A binder that settles against exposed β-strands faces a mixed chemical problem. Greasy side chains lie beside charged and polar ones, and any polar group stripped of water needs a new partner. The site on the curli assembly protein CsgC, from Enterobacteriaceae, posed this problem for a nanobody.

Target sequence: MYTMVLLAALSNQIVFDAQQQGSVWTVVPQVLLAQDCECQIQVEAVRKGSSGNSNTRQRSQAHIKGNAPFQVSRLAINVEPGDDLIIKVSVSDGKTVNLTQQWSPPGTL

Starting nanobody: QVQLQESGGGLVQAGGSLRLSCAASGSVSDGNLMGWYRQAPGKQREFVAISLRRIIDYAGSVKGRFTISRDNAKNTVYLQMNSLEPEDTAVYYCNVQYGGRAYWGQGTQVTVSA

Here is the predicted structure of the unmutated complex.
């Protein structure tokens, strides 16, 4: 818990809050920046599976306040065994801010 | 719990090539997202390439020059870097997502001279 707070204080990052219920993953990407940003945010979800493939993109503008978590969106995605899923979040102001982070469901341990 | 060890960095002239390797400990498999990021001095860490089975993606600035690949038997991800430019100079970091957490290596320095 407090390890996350320490990282937010030291560097720009994108983290993913993810929860699973059954085959559905609920994923909430969060952006933590050291400074205020008028940023473009792109969220892309790529899923490849036996029942088909999908690729969705959304792009938005946001005023992101520095040193506070910014919730990008809430995604609910059905993931069957054997499906591959990547959620990619990009945050940019066209100048000094240029972050990209991907997330996938945890594999079998 | 997962440790990552990058290798293969170094000094190379523009136009040259390098191959980075990142060995992962633990039970990492092809179902775990692995990738490469880089950080130049004074800049933020930026995305380079990722691999999850058949899903492969690259940053626009490296498409066509860099290739990510994996040897799942060795839990190792590679980054073949061709046609290197001075702008590729950075510390390159390996990343894996495992058990709901992201793990990072210590990085390997790549320096491209004009």
């Amino acid at each position: 818990m407090y390890t996350m707070v320490l990282l937010a204080a030291l560097s720009n990052q994108i983290v993913f809050d993810a929860q699973q219920q059954g085959s559905v993953w609920t994923v909430v990407p969060q952006v933590l920046l050291a400074q205020d940003c008028e940023c473009q945010i792109q969220v892309e979800a790529v899923r490849k599976g036996s029942s088909g493939n999908s690729n969705t993109r959304q792009r938005s503008q946001a005023h992101i306040k520095g040193n506070a978590p910014f919730q990008v969106s809430r995604l609910a995605i059905n993931v069957e065994p054997g499906d591959d899923l990547i959620i990619k979040v990009s945050v940019s102001d066209g100048k000094t801010v240029n972050l990209t982070q991907q997330w996938s469901p945890p594999g079998t341990l | 719990q997962v440790q990552l060890q990058e290798s293969g960095g170094g000094l190379v002239q523009a136009g040259g090539s390098l191959r980075l390797s990142c060995a992962a400990s633990g039970s990492v498999s092809d179902g775990n997202l692995m990738g490469w990021y880089r950080q130049a001095p004074g800049k933020q860490r930026e995305f380079v390439a990722i691999s999850l089975r058949r899903i492969i993606d690259y940053a626009g600035s490296v498409k066509g020059r860099f290739t990510i690949s994996r040897d799942n038997a060795k839990n190792t991800v590679y980054l073949q870097m061709n046609s290197l430019e001075p702008e590729d100079t950075a510390v390159y970091y390996c990343n894996v997502q495992y058990g709901g957490r992201a793990y990072w290596g210590q990085g390997t320095q790549v320096t491209v001279s004009a």

All structures and outcomes here were computed, and no affinity was measured. Numbering runs sequentially along each chain, without an antibody numbering scheme. Residues of CsgC are marked "target", and all others belong to the nanobody. Each trial altered the current lead, initially the starting design, and was compared with it.

## Trial 1: L33→D

L33, in CDR1, rested against target I86, Q102, W103 and S104. Replacing it with aspartate left predicted binding about the same, and the lead was unchanged. D33 hydrogen-bonded to target Q102 and S104 but lost touch with target I86 and W103. The polar bonds may have roughly repaid the lost packing.

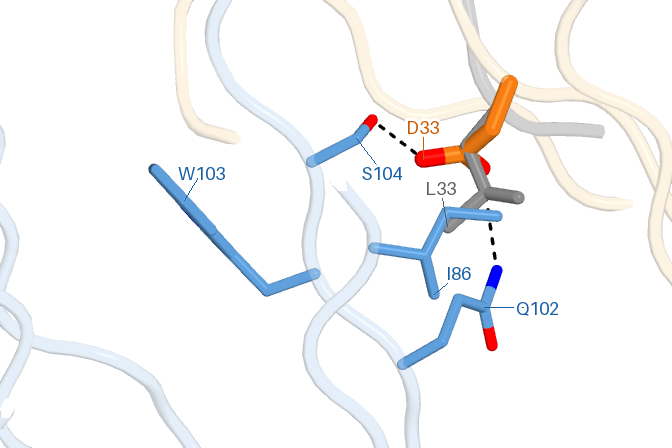
L33→D beside target I86, Q102, W103 and S104, with the old side chain gray, the new one orange and target residues blue. These views use one predicted model apiece and draw its polar contacts as dashes; the text goes by what most predictions agree on, which may be fewer bonds.

## Trial 2: N32→Y/L52→M/Y98→Q

N32 in CDR1 grazed target G107, L52 in CDR2 lay against target D84 and I86, and Y98 in CDR3 met target L109. The variant was a poorer predicted binder and was dropped. M52 kept the leucine's partners, whereas Y32 and Q98 made no lasting contact. Losing the tyrosine's packing could have mattered, but the three substitutions could not be judged separately.

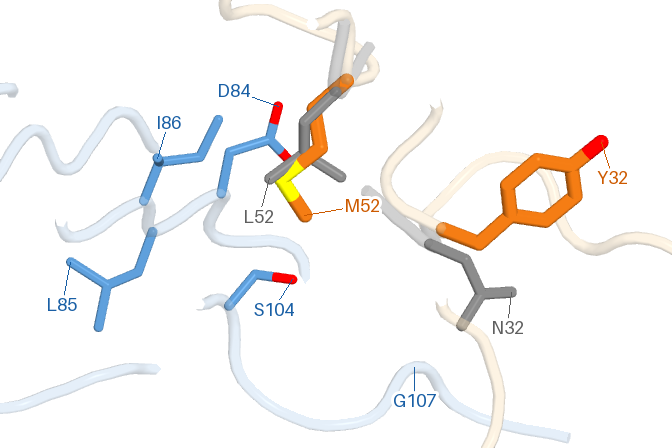
L52→M and N32→Y with target D84, L85, I86, S104 and G107.

## Trial 3: G99→L

G99, in CDR3, only brushed target P106 and L109. Leucine made no appreciable difference to predicted binding and was not kept. It touched the same residues just as lightly, suggesting that its extra bulk found nothing to fill.

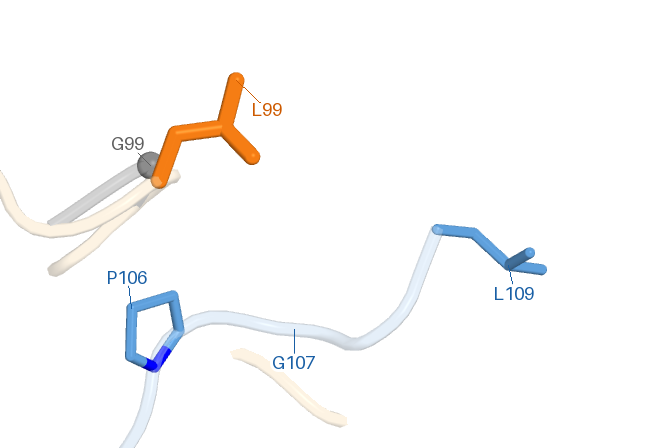
G99→L near target P106, G107 and L109.

## Trial 4: I50→V/I55→Y/A102→H

In CDR2, I50 contacted target I86 and Q102, while I55 covered target V46, K48, D84 and I86. A102, in CDR3, had no lasting partner. Together the substitutions were predicted to boost binding greatly, and the variant became the current lead.

V50 retained target Q102, and Y55 lay across target V46, K48 and I86. H102 packed against target Q101 and hydrogen-bonded to it and to the backbone of target Q102. An aromatic ring over aliphatic side chains and a newly engaged histidine were both plausible contributors, though this trial could not divide the credit.

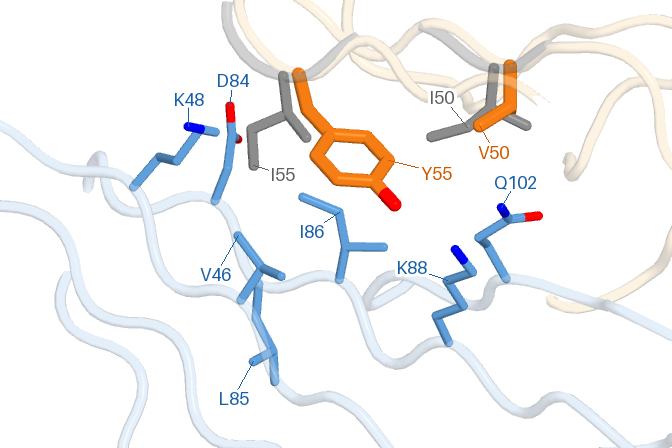
I55→Y and I50→V with target V46, K48, D84, L85, I86, K88 and Q102.

## Trial 5: Y55→E

Glutamate replaced the ring that spanned target V46, K48 and I86. The result was a much poorer predicted binder, so tyrosine stayed. E55 formed a salt bridge with target K48, but left target V46 and I86 and approached the negative charge of target D84. An exposed ion pair probably could not offset both the repulsion and the lost nonpolar contact.

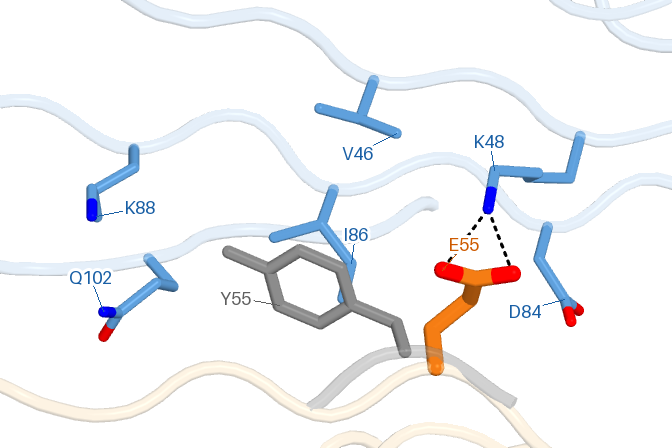
Y55→E among target V46, K48, D84, I86, K88 and Q102.

## Trial 6: G31→Y/Y55→K/N95→Q

G31 in CDR1 had no regular contact, Y55 rested on target V46, K48 and I86, and N95 in CDR3 skimmed target Q101. This combination was predicted to diminish binding sharply and was discarded. The variant could not be placed reliably on the target, so its contacts offered no explanation. Lysine near target K48 might have been unfavorable, but its effect was not isolated.

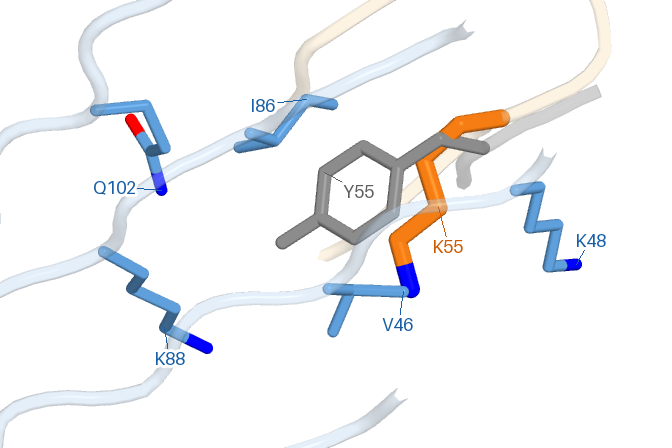
Y55→K with target V46, K48, I86, K88 and Q102.

## Trial 7: G99→R

In the current lead, G99 made only glancing contact with target P106. With arginine there, predicted binding was essentially unchanged, and glycine remained. R99 likewise just brushed the proline. Since neither leucine nor arginine had mattered, this position probably lay at the margin of the interface.

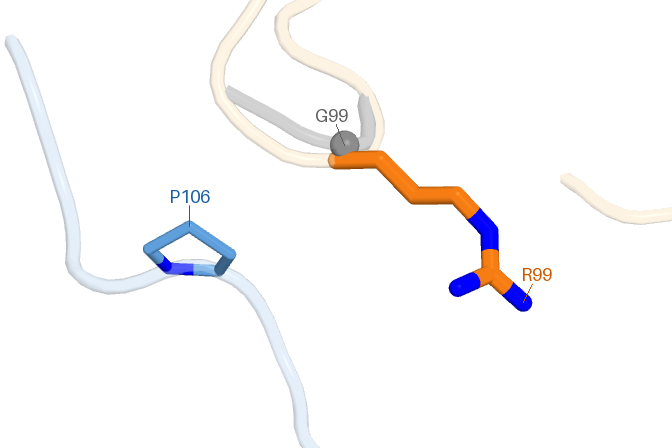
G99→R beside target P106.

## Trial 8: L33→F/L52→I/Y55→S

L33 contacted target Q102, W103 and S104, L52 touched target I86, and Y55 covered target V46, K48 and I86. The triple variant was a far poorer predicted binder and went no further. No dependable arrangement of the complex emerged. Serine would have offered much less surface than tyrosine, and phenylalanine might have crowded its neighbors, but both explanations remained conjecture.

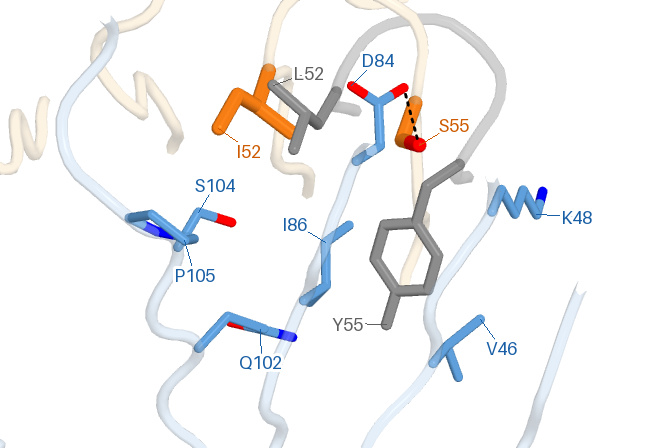
Y55→S and L52→I with target V46, K48, D84, I86, Q102, S104 and P105.

## Trial 9: D30→T/L33→I/G100→L

D30 in CDR1 lacked a lasting partner, L33 lay against target Q102, W103 and S104, and G100 in CDR3 grazed target P106. Predicted binding held about level, so the current lead stood. T30 remained unengaged and I33 kept the leucine's contacts. L100 reached target W25 and P106, and H102 gained contact with target F16. The contacts did not explain why this added packing brought no net gain.

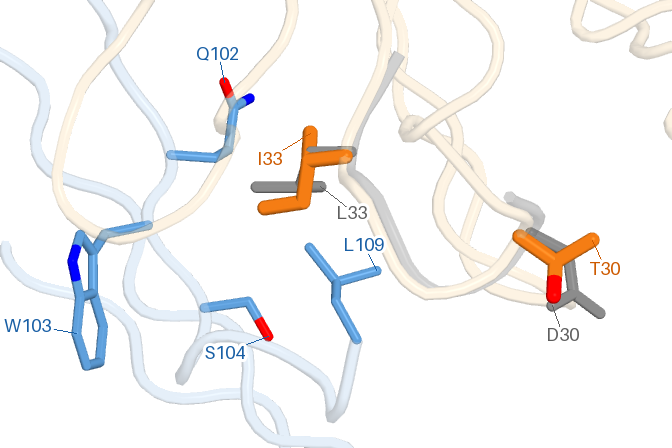
L33→I and D30→T with target Q102, W103, S104 and L109.

## Trial 10: Y55→D

Aspartate took the place of the tyrosine lying on target V46, K48 and I86. The substitution was predicted to diminish binding greatly and was rejected. Like glutamate, D55 paired with target K48, sat near the like charge of target D84, and gave up target V46 and I86. The agreement between the two acids suggested that covering this patch was worth more than neutralizing its lysine.

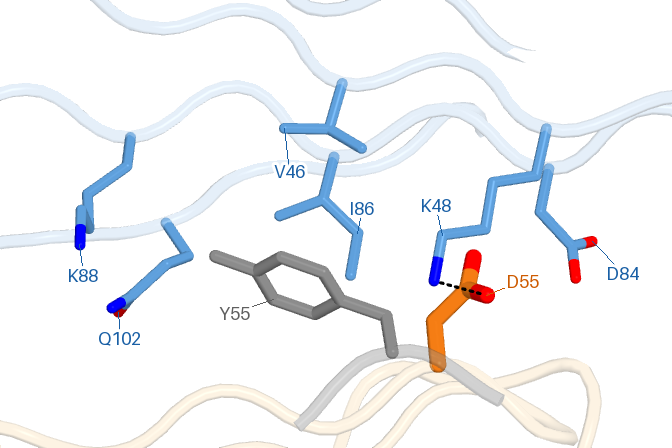
Y55→D among target V46, K48, D84, I86, K88 and Q102.

## Trial 11: L52→M

L52 touched only target I86 in the current lead. Methionine gave a better predicted binder, which became the new lead. M52 contacted target D84 and S104 as well as I86, although H102 lost its bond to the backbone of target Q102. The longer, flexible chain probably fitted this surface more fully. The same substitution had appeared in trial 2, where its companions or the earlier background may have hidden its value.

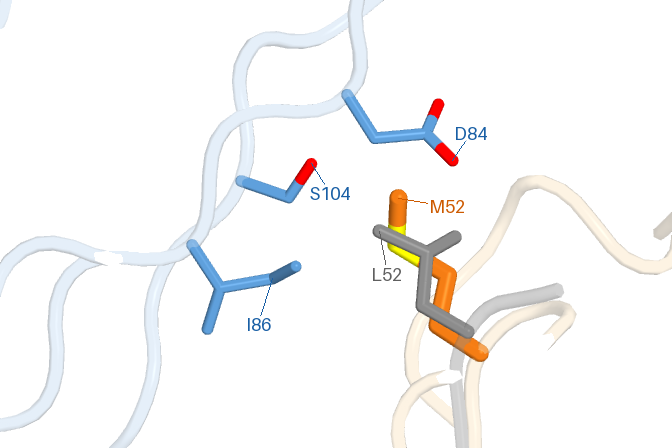
L52→M with target D84, I86 and S104.

## Trial 12: L33→F/R54→D/Q97→E

L33 rested on target Q102, W103 and S104, and R54 in CDR2 brushed target K48. Q97 in CDR3 packed against target W103 and hydrogen-bonded to the backbone of target S104. Predicted binding fell steeply, and the variant was set aside. Its position on the target was too uncertain for contacts to be read. L33→F had now appeared in two such variants, but never alone, so it could not be assigned the blame.

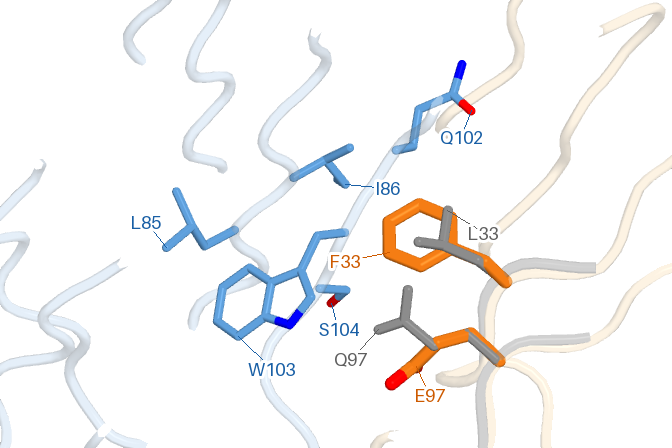
L33→F and Q97→E, with the variant laid onto the earlier design's pose, beside target L85, I86, Q102, W103 and S104.

## Trial 13: Y55→N

Y55 now contacted target V46, I86 and Q102. Asparagine in its place made a much poorer predicted binder and was not adopted. N55 hydrogen-bonded to the backbone of target V46 and D84 and touched target V46, K48 and I86. Meanwhile, D57 lost its bond to target Q102 and lay near the like charge of target E44. Even a neutral side chain with hydrogen-bond partners apparently could not replace the broad ring.

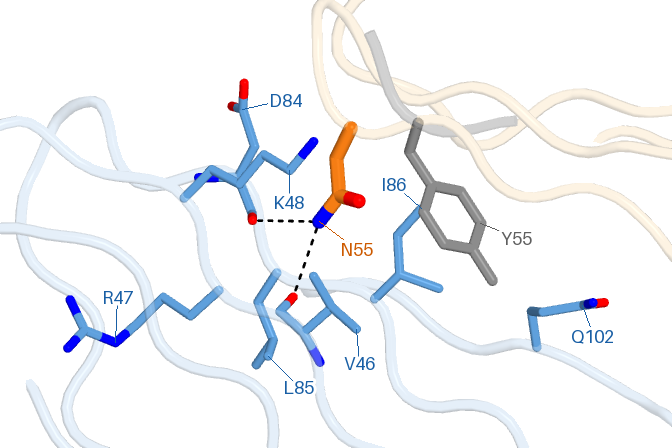
Y55→N with target V46, R47, K48, D84, L85, I86 and Q102.

## Trial 14: Y55→L/Q97→N/G99→N

Y55 lay on target V46, I86 and Q102, Q97 engaged target W103 and the backbone of target S104, and G99 skimmed target P106. These substitutions were predicted to diminish binding severely, leaving the lead in place. No trustworthy model of the complex resulted. Removing the ring while shortening residue 97 may have weakened separate parts of the interface at once.

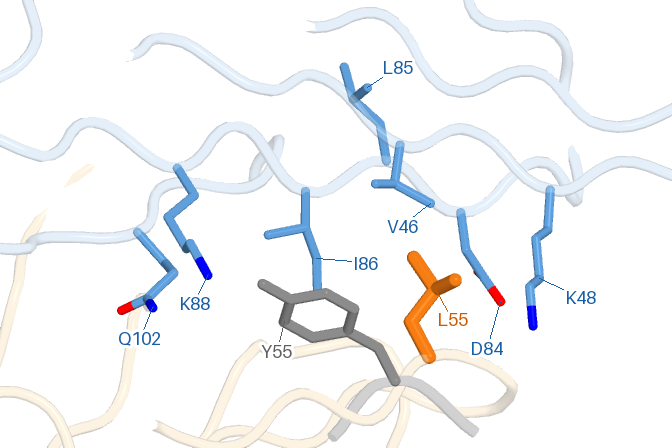
Y55→L with target V46, K48, D84, L85, I86, K88 and Q102.

## Trial 15: G100→K

G100 lightly touched target P106. Lysine was neither a better nor a poorer choice for predicted binding, and it was not carried forward. K100 made no persistent contact, presumably because its charged tip stayed in water.

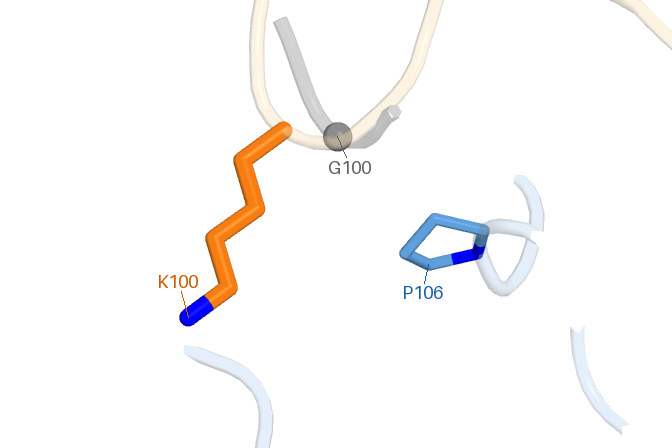
G100→K near target P106.

## Trial 16: Y55→I

Restoring the original isoleucine removed the ring from target V46, I86 and Q102. The revertant was a poorer predicted binder, so tyrosine was retained. I55 touched target V46, K48, D84, L85 and I86, but not Q102, and D57 again lost its bond to that glutamine.

The loss was smaller than with glutamate, aspartate or asparagine, suggesting that nonpolar surface supplied part of what the site needed and tyrosine's shape or hydroxyl supplied more. This isolated reversal also supported a share of the credit for I55→Y in trial 4.

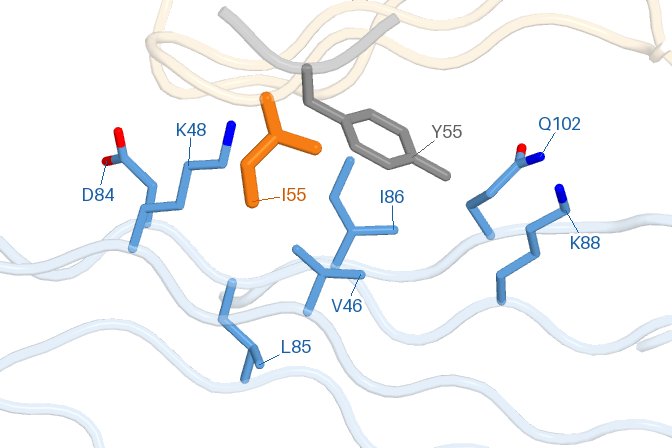
Y55→I among target V46, K48, D84, L85, I86, K88 and Q102.

## Trial 17: G100→I

Isoleucine replaced the glycine that grazed target P106. It was predicted to boost binding, and the variant took over as the current lead. I100 nestled against target A18, W25, W103 and P106, and its backbone hydrogen-bonded to target W103. H102 also reached target F16 and regained its bond to the backbone of target Q102.

The β-branched side chain probably filled a nonpolar patch while steadying the loop. Lysine had not engaged this patch, and leucine, tested only with other substitutions, had reached just part of it.

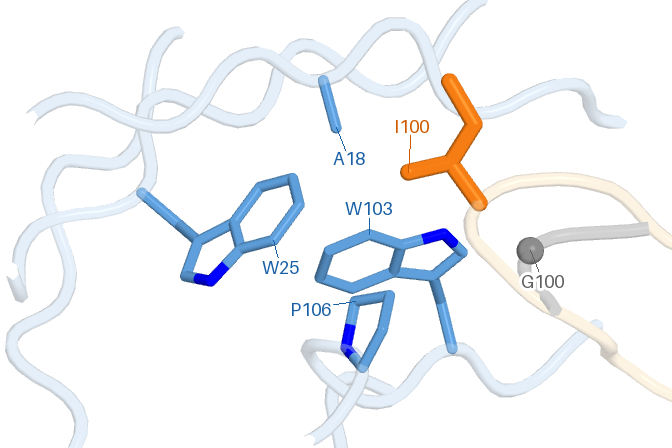
G100→I with target A18, W25, W103 and P106.

## Trial 18: V50→I/I100→G/H102→N

V50 touched target Q102, and I100 occupied the patch formed by target A18, W25, W103 and P106. H102 packed against target F16, Q101 and W103, with hydrogen bonds to target Q101 and the backbone of target Q102. The variant was a poorer predicted binder and was not kept.

I50 retained the valine's partner, but G100 and N102 only brushed target P106 and Q101, respectively. Q97 also let go of target W103 and S104, bonding instead to the backbone of target Q102. Losing I100 reversed the previous trial and probably explained some of the decline, while the other substitutions' shares remained unresolved.

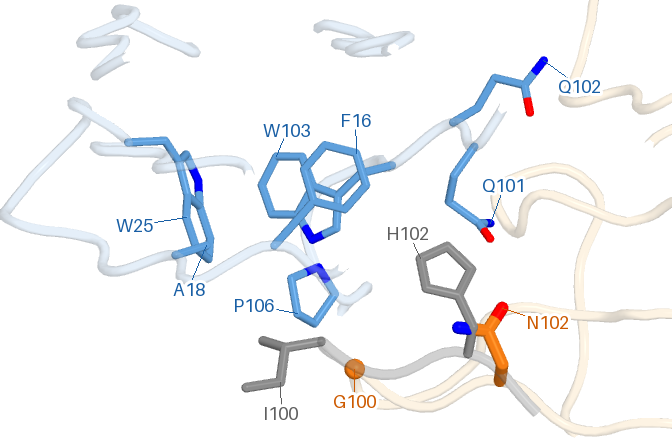
I100→G and H102→N with target F16, A18, W25, Q101, Q102, W103 and P106.

## What the target wanted

The best design overall came from trial 17 and carried I50→V/L52→M/I55→Y/G100→I/A102→H. It was a far better predicted binder than the start, with a confidently modelled interface.

Final nanobody: QVQLQESGGGLVQAGGSLRLSCAASGSVSDGNLMGWYRQAPGKQREFVAVSMRRYIDYAGSVKGRFTISRDNAKNTVYLQMNSLEPEDTAVYYCNVQYGIRHYWGQGTQVTVSA

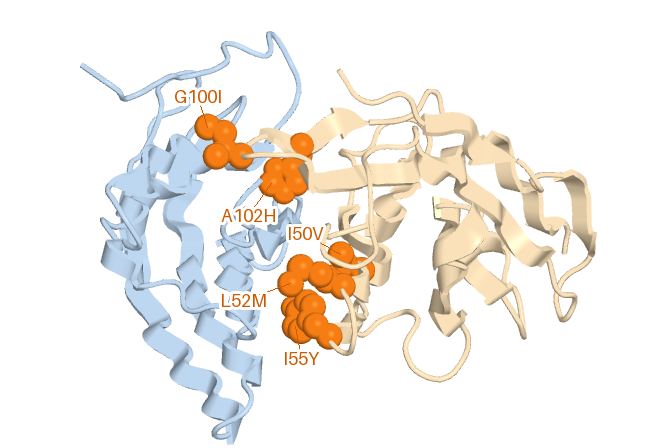
The whole final complex, with the target pale blue, the nanobody pale orange and side chains that differ from the start as orange spheres.

The predictions favored well-fitted nonpolar contact on either side of the target's Q101–W103 strand. They preferred tyrosine at 55 over target V46, K48 and I86, flexible methionine at 52 against target D84, I86 and S104, and isoleucine at 100 among target A18, W25, W103 and P106. Histidine at 102 combined packing with hydrogen bonding, although neither it nor valine at 50 was tested alone.

Around these, the models retained hydrogen bonds from Y37, Q44, N95 and Q97, packing by L33 and F47, and salt bridges from R53 to target D84 and from D57 to target K88. Position 99 tolerated leucine or arginine without predicted gain, as position 33 did aspartate. Above all, the predictions argued against acidic or small polar residues at 55, even when they offered a new salt bridge or hydrogen bond.